Side-chain changes at a nanobody interface with a DUF302 protein

The site on this target, a DUF302 domain-containing protein from Bacteroidota, poses a problem of mixed chemistry. A helix presents aliphatic side chains next to a glutamate and a lysine, while the adjoining strands offer an isoleucine, polar amides and exposed backbone. A binder has to cover the nonpolar surface while leaving the polar groups with hydrogen-bond partners or access to water.

Target sequence: MNANRLIIEHVSPYDVTTTVEKLVAVATLKEWQNPAIHNLQQSLAKAGKEVLPVQVIEICKPEYSGKMLEKSDERIVSVMMPCRISVYEKEDGKTYVALLNMVDMVTGLSPVALEAISGATKESMEIVKSVIGPF

Starting nanobody sequence: QVQLQESGGGLVQAGGSLRLSCAASGSTSGVTLYGWYRQAPGKQRELVAVIHGGVTVYADSVKGRFTISRDNAKNTVYLQMDSLRPEDTAVYYCNAEELYGNPRSYWGQGTQVTVSS

Modelled complex:
Amino acid sequence: MNANRLIIEHVSPYDVTTTVEKLVAVATLKEWQNPAIHNLQQSLAKAGKEVLPVQVIEICKPEYSGKMLEKSDERIVSVMMPCRISVYEKEDGKTYVALLNMVDMVTGLSPVALEAISGATKESMEIVKSVIGPF
Amino acid sequence: QVQLQESGGGLVQAGGSLRLSCAASGSTSGVTLYGWYRQAPGKQRELVAVIHGGVTVYADSVKGRFTISRDNAKNTVYLQMDSLRPEDTAVYYCNAEELYGNPRSYWGQGTQVTVSS
């Protein structure tokens, strides 16, 4: 099994801080709501552990999440919600952006839920492409 | 809590300029993102511009005409609006977001901008 099919990773031309700032600003412009940022480097530093920069952006668009959670049996997909974009530095000194290919992680969903997951994934990719360039 | 107060709205002829100000007060140290929104009569509120850290982005309808900026010393965000058009007529709202820890969203009361032809 190729784990890279489920996680999409690309290089950013910016450092972690600038990449995060641009992604959240663009997501806000596109009316994604309730943005939140987890600074995992800072959290680990509080526990006495040193890592390179890593932050996780959470964003939500109710038009997608409402449809994904509409049917009781489909609420299992909430384990992948809200949409998350990870931004981190590797040992090569480069900054990377990663997100889940949520469509490939589930089977047996209704057409409405699949369309919503596909829309959320596509729009999240468009946000990332607008900041780091095409891929 | 964060309180936002907009000012600088008014009546201006098409082609003119206005500068809106948004003074932020209260517990502002956690705020990292400011936005300007507008709402015209009978329309939904729409985002105009965002400043987040050192990054600015603009709605296509205002790109090249509007500039968002921030004075950290005065805890104030500005929207410089140039080459105004009648379709820019709206109530303009300042928004502030805390993104780290417990995310919170704050809104001002709005300031009216009217652009006459």

Every structure and every judgement of binding here comes from computation rather than measurement. Residues are numbered sequentially along each chain, not by an antibody scheme. Each variant is compared with the parent sequence, the best design at that point.

In the starting model, the binder's framework residue L47 and CDR2 residues V50, H52, G54, V55 and V57 meet the target helix between E21 and L29. In CDR3, L99 forms a main-chain hydrogen bond with target I37, Y100 hydrogen-bonds to target Q55, and P103 rests against target A36.

H52F+E98I is predicted to improve binding. In CDR2, histidine 52 lies against target E21 and V24 and hydrogen-bonds to the E21 backbone. Phenylalanine gives up that bond but keeps both neighbours and also reaches target I37, suggesting that a larger nonpolar ring suits the space between helix and strand. CDR3 position 98 makes no lasting contact as either residue. The two effects are not separated here, and both changes enter the parent sequence.

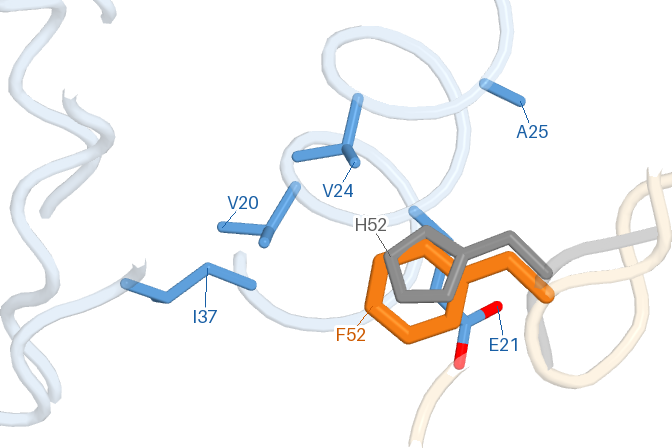
H52F is shown among target V20, E21, V24, A25 and I37, with the old side chain gray, the new one orange and target residues blue. Dashes in these pictures mark polar contacts in a single prediction; a bond that most other predictions lack is treated as absent in the text.

With V55T, predicted binding is stronger. This CDR2 position lies against target E21 and K22 before and after, while binder F52 gains contact with target V20. Threonine keeps the branched shape of valine but replaces a methyl with a hydroxyl, which probably suits the two charged neighbours better. The change is carried forward.

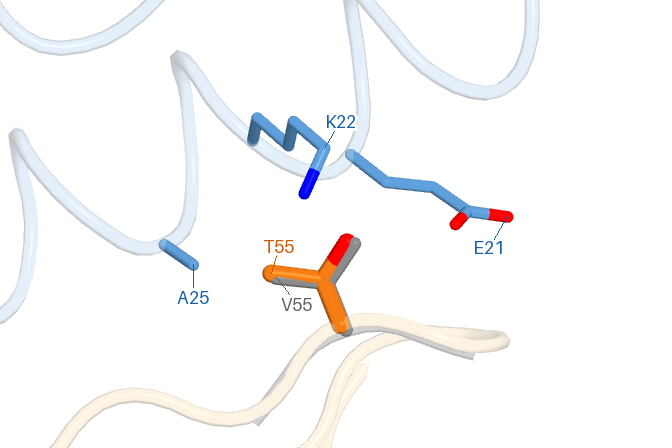
V55T is shown beside target E21, K22 and A25.

V57A ranks worse and is dropped. Valine at this CDR2 position spans target A25 and L29, one helical turn apart, whereas alanine reaches only L29. Thinner nonpolar coverage of the helix is the likely cost in this parent sequence.

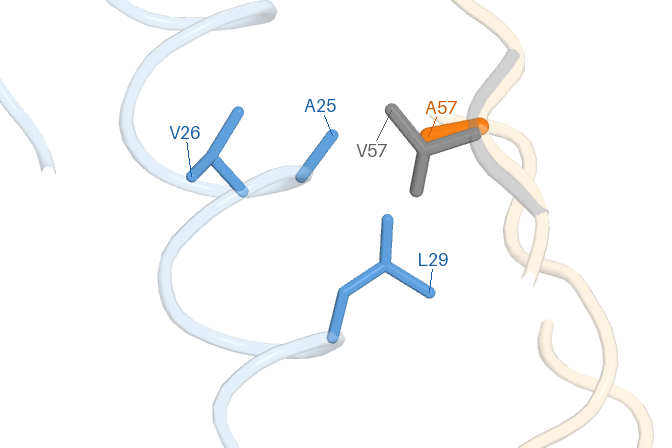
V57A is shown with target A25, V26 and L29.

G53R+T55E+A59I+Y100N is predicted to impair binding severely. In the parent sequence, CDR2 residues G53 and A59 graze target E21 and L29 respectively, and T55 meets target E21 and K22. In CDR3, Y100 covers target I37, N39 and Q55. The variant cannot be placed reliably, so its contacts are unknown. Charge repulsion near target E21, crowding by arginine and loss of the tyrosine ring are all possible causes. None of the changes is kept.

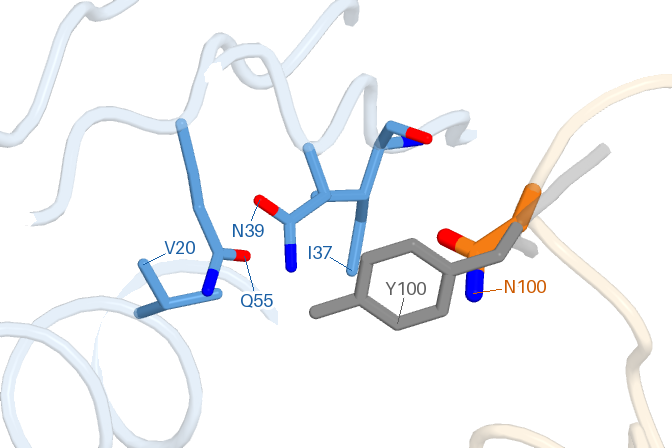
Y100N is shown near target V20, I37, N39 and Q55, with the variant laid onto the pose of the parent sequence.

T32S leaves predicted binding about the same. The CDR1 threonine only brushes target I37, and serine, a methyl group smaller, has no persistent contact. Binder F52 also loses target V20, so neither contact appears to matter much. The parent sequence keeps T32.

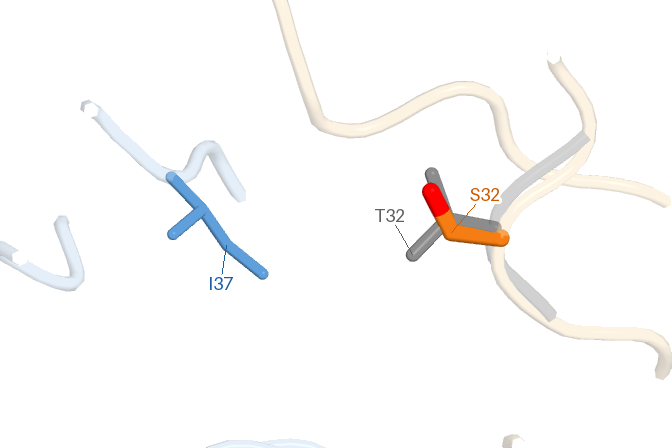
T32S is shown next to target I37.

F52Y+T55R+V57H+L99I ranks far worse and is discarded. The replaced residues span the interface: F52, T55 and V57 lie along the target helix, and L99 pairs with target I37. No dependable model of the new complex emerges. Arginine beside target K22, or more polar groups against the aliphatic surface, could be unfavorable, but the loss cannot be assigned to one change.

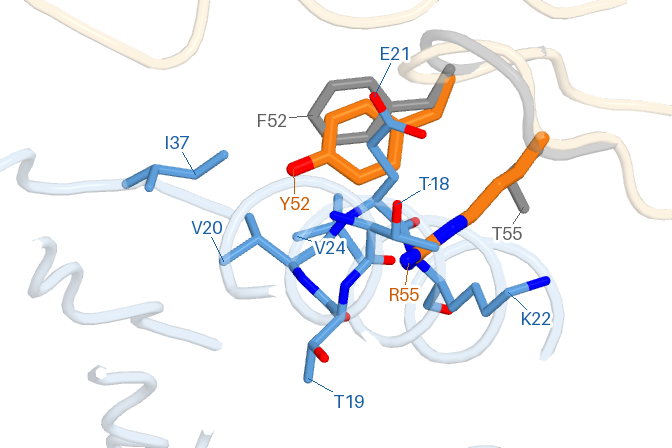
F52Y and T55R are shown near target V20, E21, K22, V24 and I37, with the variant laid onto the pose of the parent sequence.

For F52Y+G54A+Y100N+G101A, predicted binding is much weaker. Binder Y52 retains target E21, V24 and I37 but not V20, A54 keeps the backbone hydrogen bond to target E21, and position 101 stays clear of the target. The largest difference is at binder position 100, where asparagine merely skims target A36 and I37. The tyrosine's broad packing and its hydrogen bond to target Q55 are gone, a plausible cause that the combination leaves unproven. The parent sequence stands.

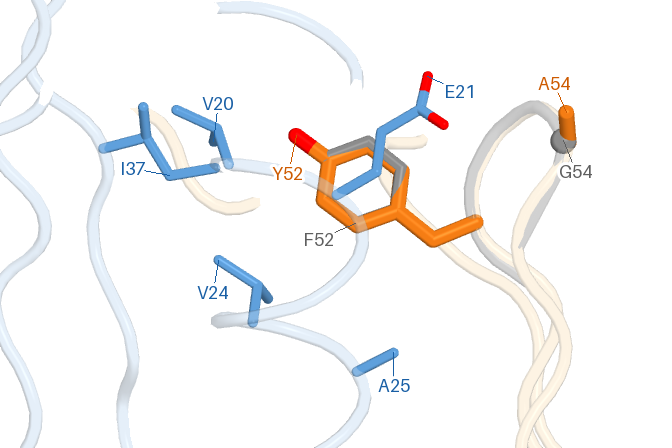
F52Y and G54A are shown with target V20, E21, V24, A25 and I37.

E97Q ranks level with the parent sequence and is not adopted. The CDR3 glutamate has no stable contact, and glutamine only grazes target P35, while binder F52 slips away from target V20. The charge at this peripheral position seems to count for little.

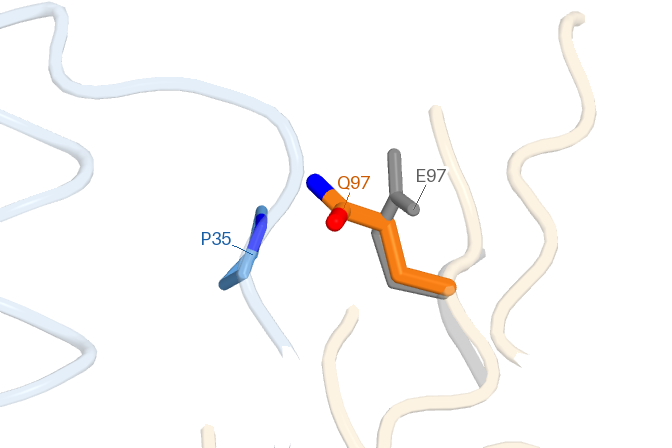
E97Q is shown near target P35.

V50L+Y58F+L99I+G101T is predicted to impair binding greatly. In CDR2, position 50 still meets target A25 and T28, and position 58 still brushes target L29. In CDR3, I99 preserves the main-chain bond with target I37 and adds target P35 and A36, while T101 lightly touches I37. Binder F52 loses target V20, but that also happens in neutral variants. The contacts do not explain this result, and the changes are dropped.

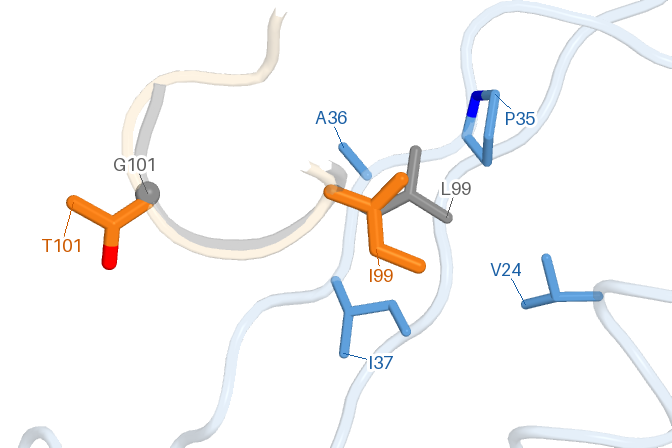
L99I and G101T are shown with target V24, P35, A36 and I37.

T55L ranks far worse. Leucine lies against target E21 and K22 as threonine does, but the neighbouring binder G54 loses its backbone hydrogen bond to E21, and binder F52 loses target V20. A longer, wholly nonpolar side chain probably fits poorly by these charged residues and disturbs the CDR2 turn. The parent sequence retains T55.

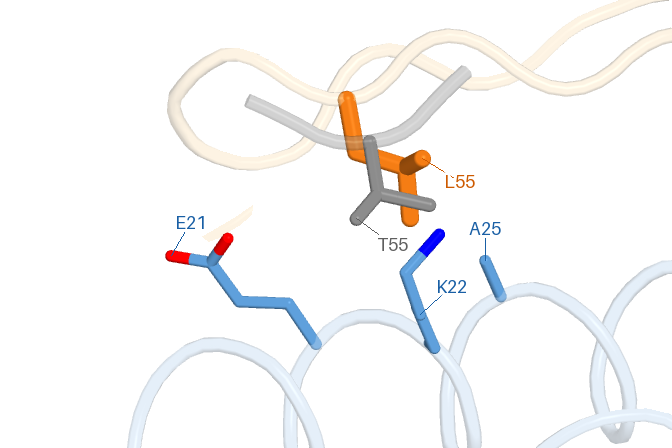
T55L is shown beside target E21, K22 and A25.

Predicted binding is weaker with G101F. The CDR3 glycine makes no regular contact, and phenylalanine achieves only glancing ones with target I37, Q42 and K46. Meanwhile binder Y100 loses its packing against target Q55, and binder F52 loses target V20. The ring may unsettle the loop without burying enough surface to compensate, and the glycine stays.

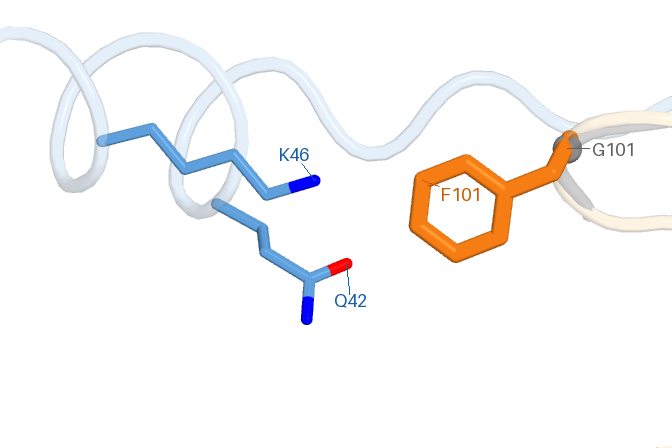
G101F is shown near target Q42 and K46.

S29G+T32G+F52H+G54S is predicted to impair binding sharply and is not kept. In CDR1, position 29 remains out of contact and G32 loses a faint touch on target I37. Binder H52 recovers its bond to the target E21 backbone but gives up target V20 and I37, while binder S54 lacks the glycine's hydrogen bond to E21. Either CDR2 change could contribute, as could a more flexible CDR1.

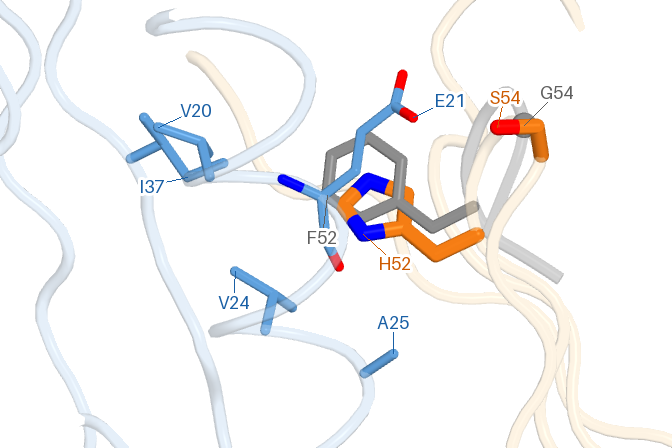
F52H and G54S are shown with target V20, E21, V24, A25 and I37.

T32S+L33M+V57A+E97Q ranks better and becomes the parent sequence. In CDR1, L33 scarcely reaches target V24 and T28, whereas the longer, flexible methionine settles against both. As before, binder S32 loses target I37, A57 loses target A25, and Q97 grazes target P35. Binder V50 also releases target T28, and F52 releases target V20. Since the other three changes are neutral or unfavorable alone, the methionine packing is a reasonable hypothesis for the gain, but L33M is not tested alone and the changes may act together.

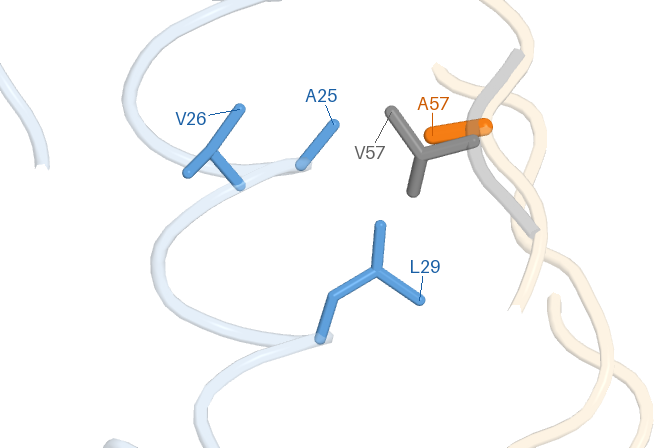
V57A, one of this variant's changes, is shown with target A25, V26 and L29.

The reversion A57V makes little difference to predicted binding. Valine regains target A25 alongside L29, yet its earlier advantage over alanine does not reappear. The value of that contact seems to depend on the surrounding residues, perhaps because binder M33 now also covers the helix. The parent sequence keeps A57.

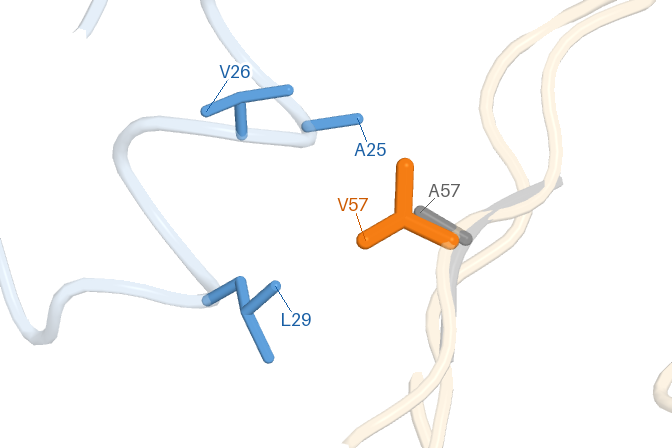
A57V is shown with target A25, V26 and L29.

With G53L+G54R+Y100G+G101L, predicted binding is far weaker. Binder L53 makes fuller contact with target E21 and A57 gains target A25, but R54 lacks the backbone bond to E21 and M33 loses target V24. In CDR3, G100 only skims target P35 and A36 in place of the tyrosine's contacts with I37, N39 and Q55, and position 101 trades a light touch on target I37 for one on H38. Binder L99 loses both its packing and its main-chain bond with target I37. CDR3 thus appears to let go of much of the strand surface, though no single change can be blamed. The variant is discarded.

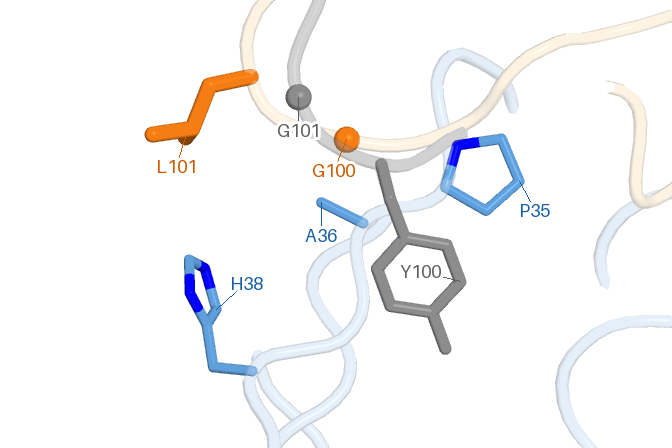
Y100G and G101L are shown near target P35, A36 and H38, with the old binder laid onto the new pose.

The best design overall carries T32S+L33M+H52F+V55T+V57A+E97Q+E98I. It ranks far better than the starting nanobody, and its interface is predicted with confidence.

Final sequence: QVQLQESGGGLVQAGGSLRLSCAASGSTSGVSMYGWYRQAPGKQRELVAVIFGGTTAYADSVKGRFTISRDNAKNTVYLQMDSLRPEDTAVYYCNAQILYGNPRSYWGQGTQVTVSS

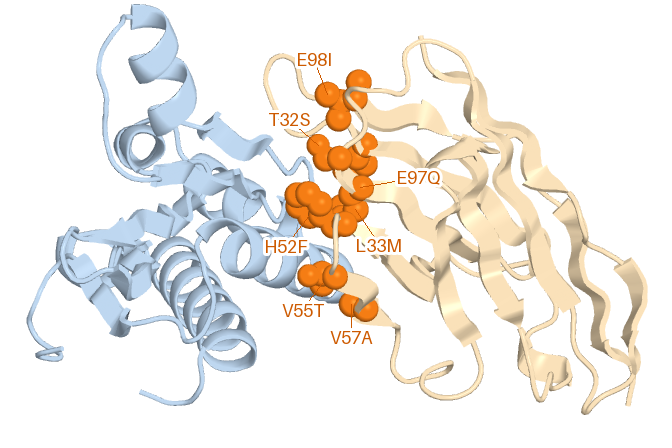
The whole final complex is shown with the target pale blue, the binder pale orange and the side chains that differ from the start as orange spheres.

The predictions favor a binder that engages helix and strands together. On the helix, the best design uses nonpolar side chains: M33 on target V24 and T28, L47 on target T28 and L29, V50 on target A25, and F52 bridging target E21 and V24 to I37. Alanine and valine serve about equally at binder position 57 in this design, though valine is preferred in an earlier one. Beside target E21 and K22, binder position 55 favors small, polar threonine over valine, and strongly over leucine. In the final model, both T55 and the G54 backbone hydrogen-bond to target E21. On the strands, binder L99 pairs with the target I37 backbone, P103 covers target A36, and Y100 supplies an aromatic ring and a hydrogen bond to target Q55.

The predictions argue against bulky nonpolar residues at binder positions 55 and 101. Every variant that replaces binder F52, G53, G54, L99 or Y100 also ranks far worse, always alongside other changes, so keeping those residues is the cautious choice.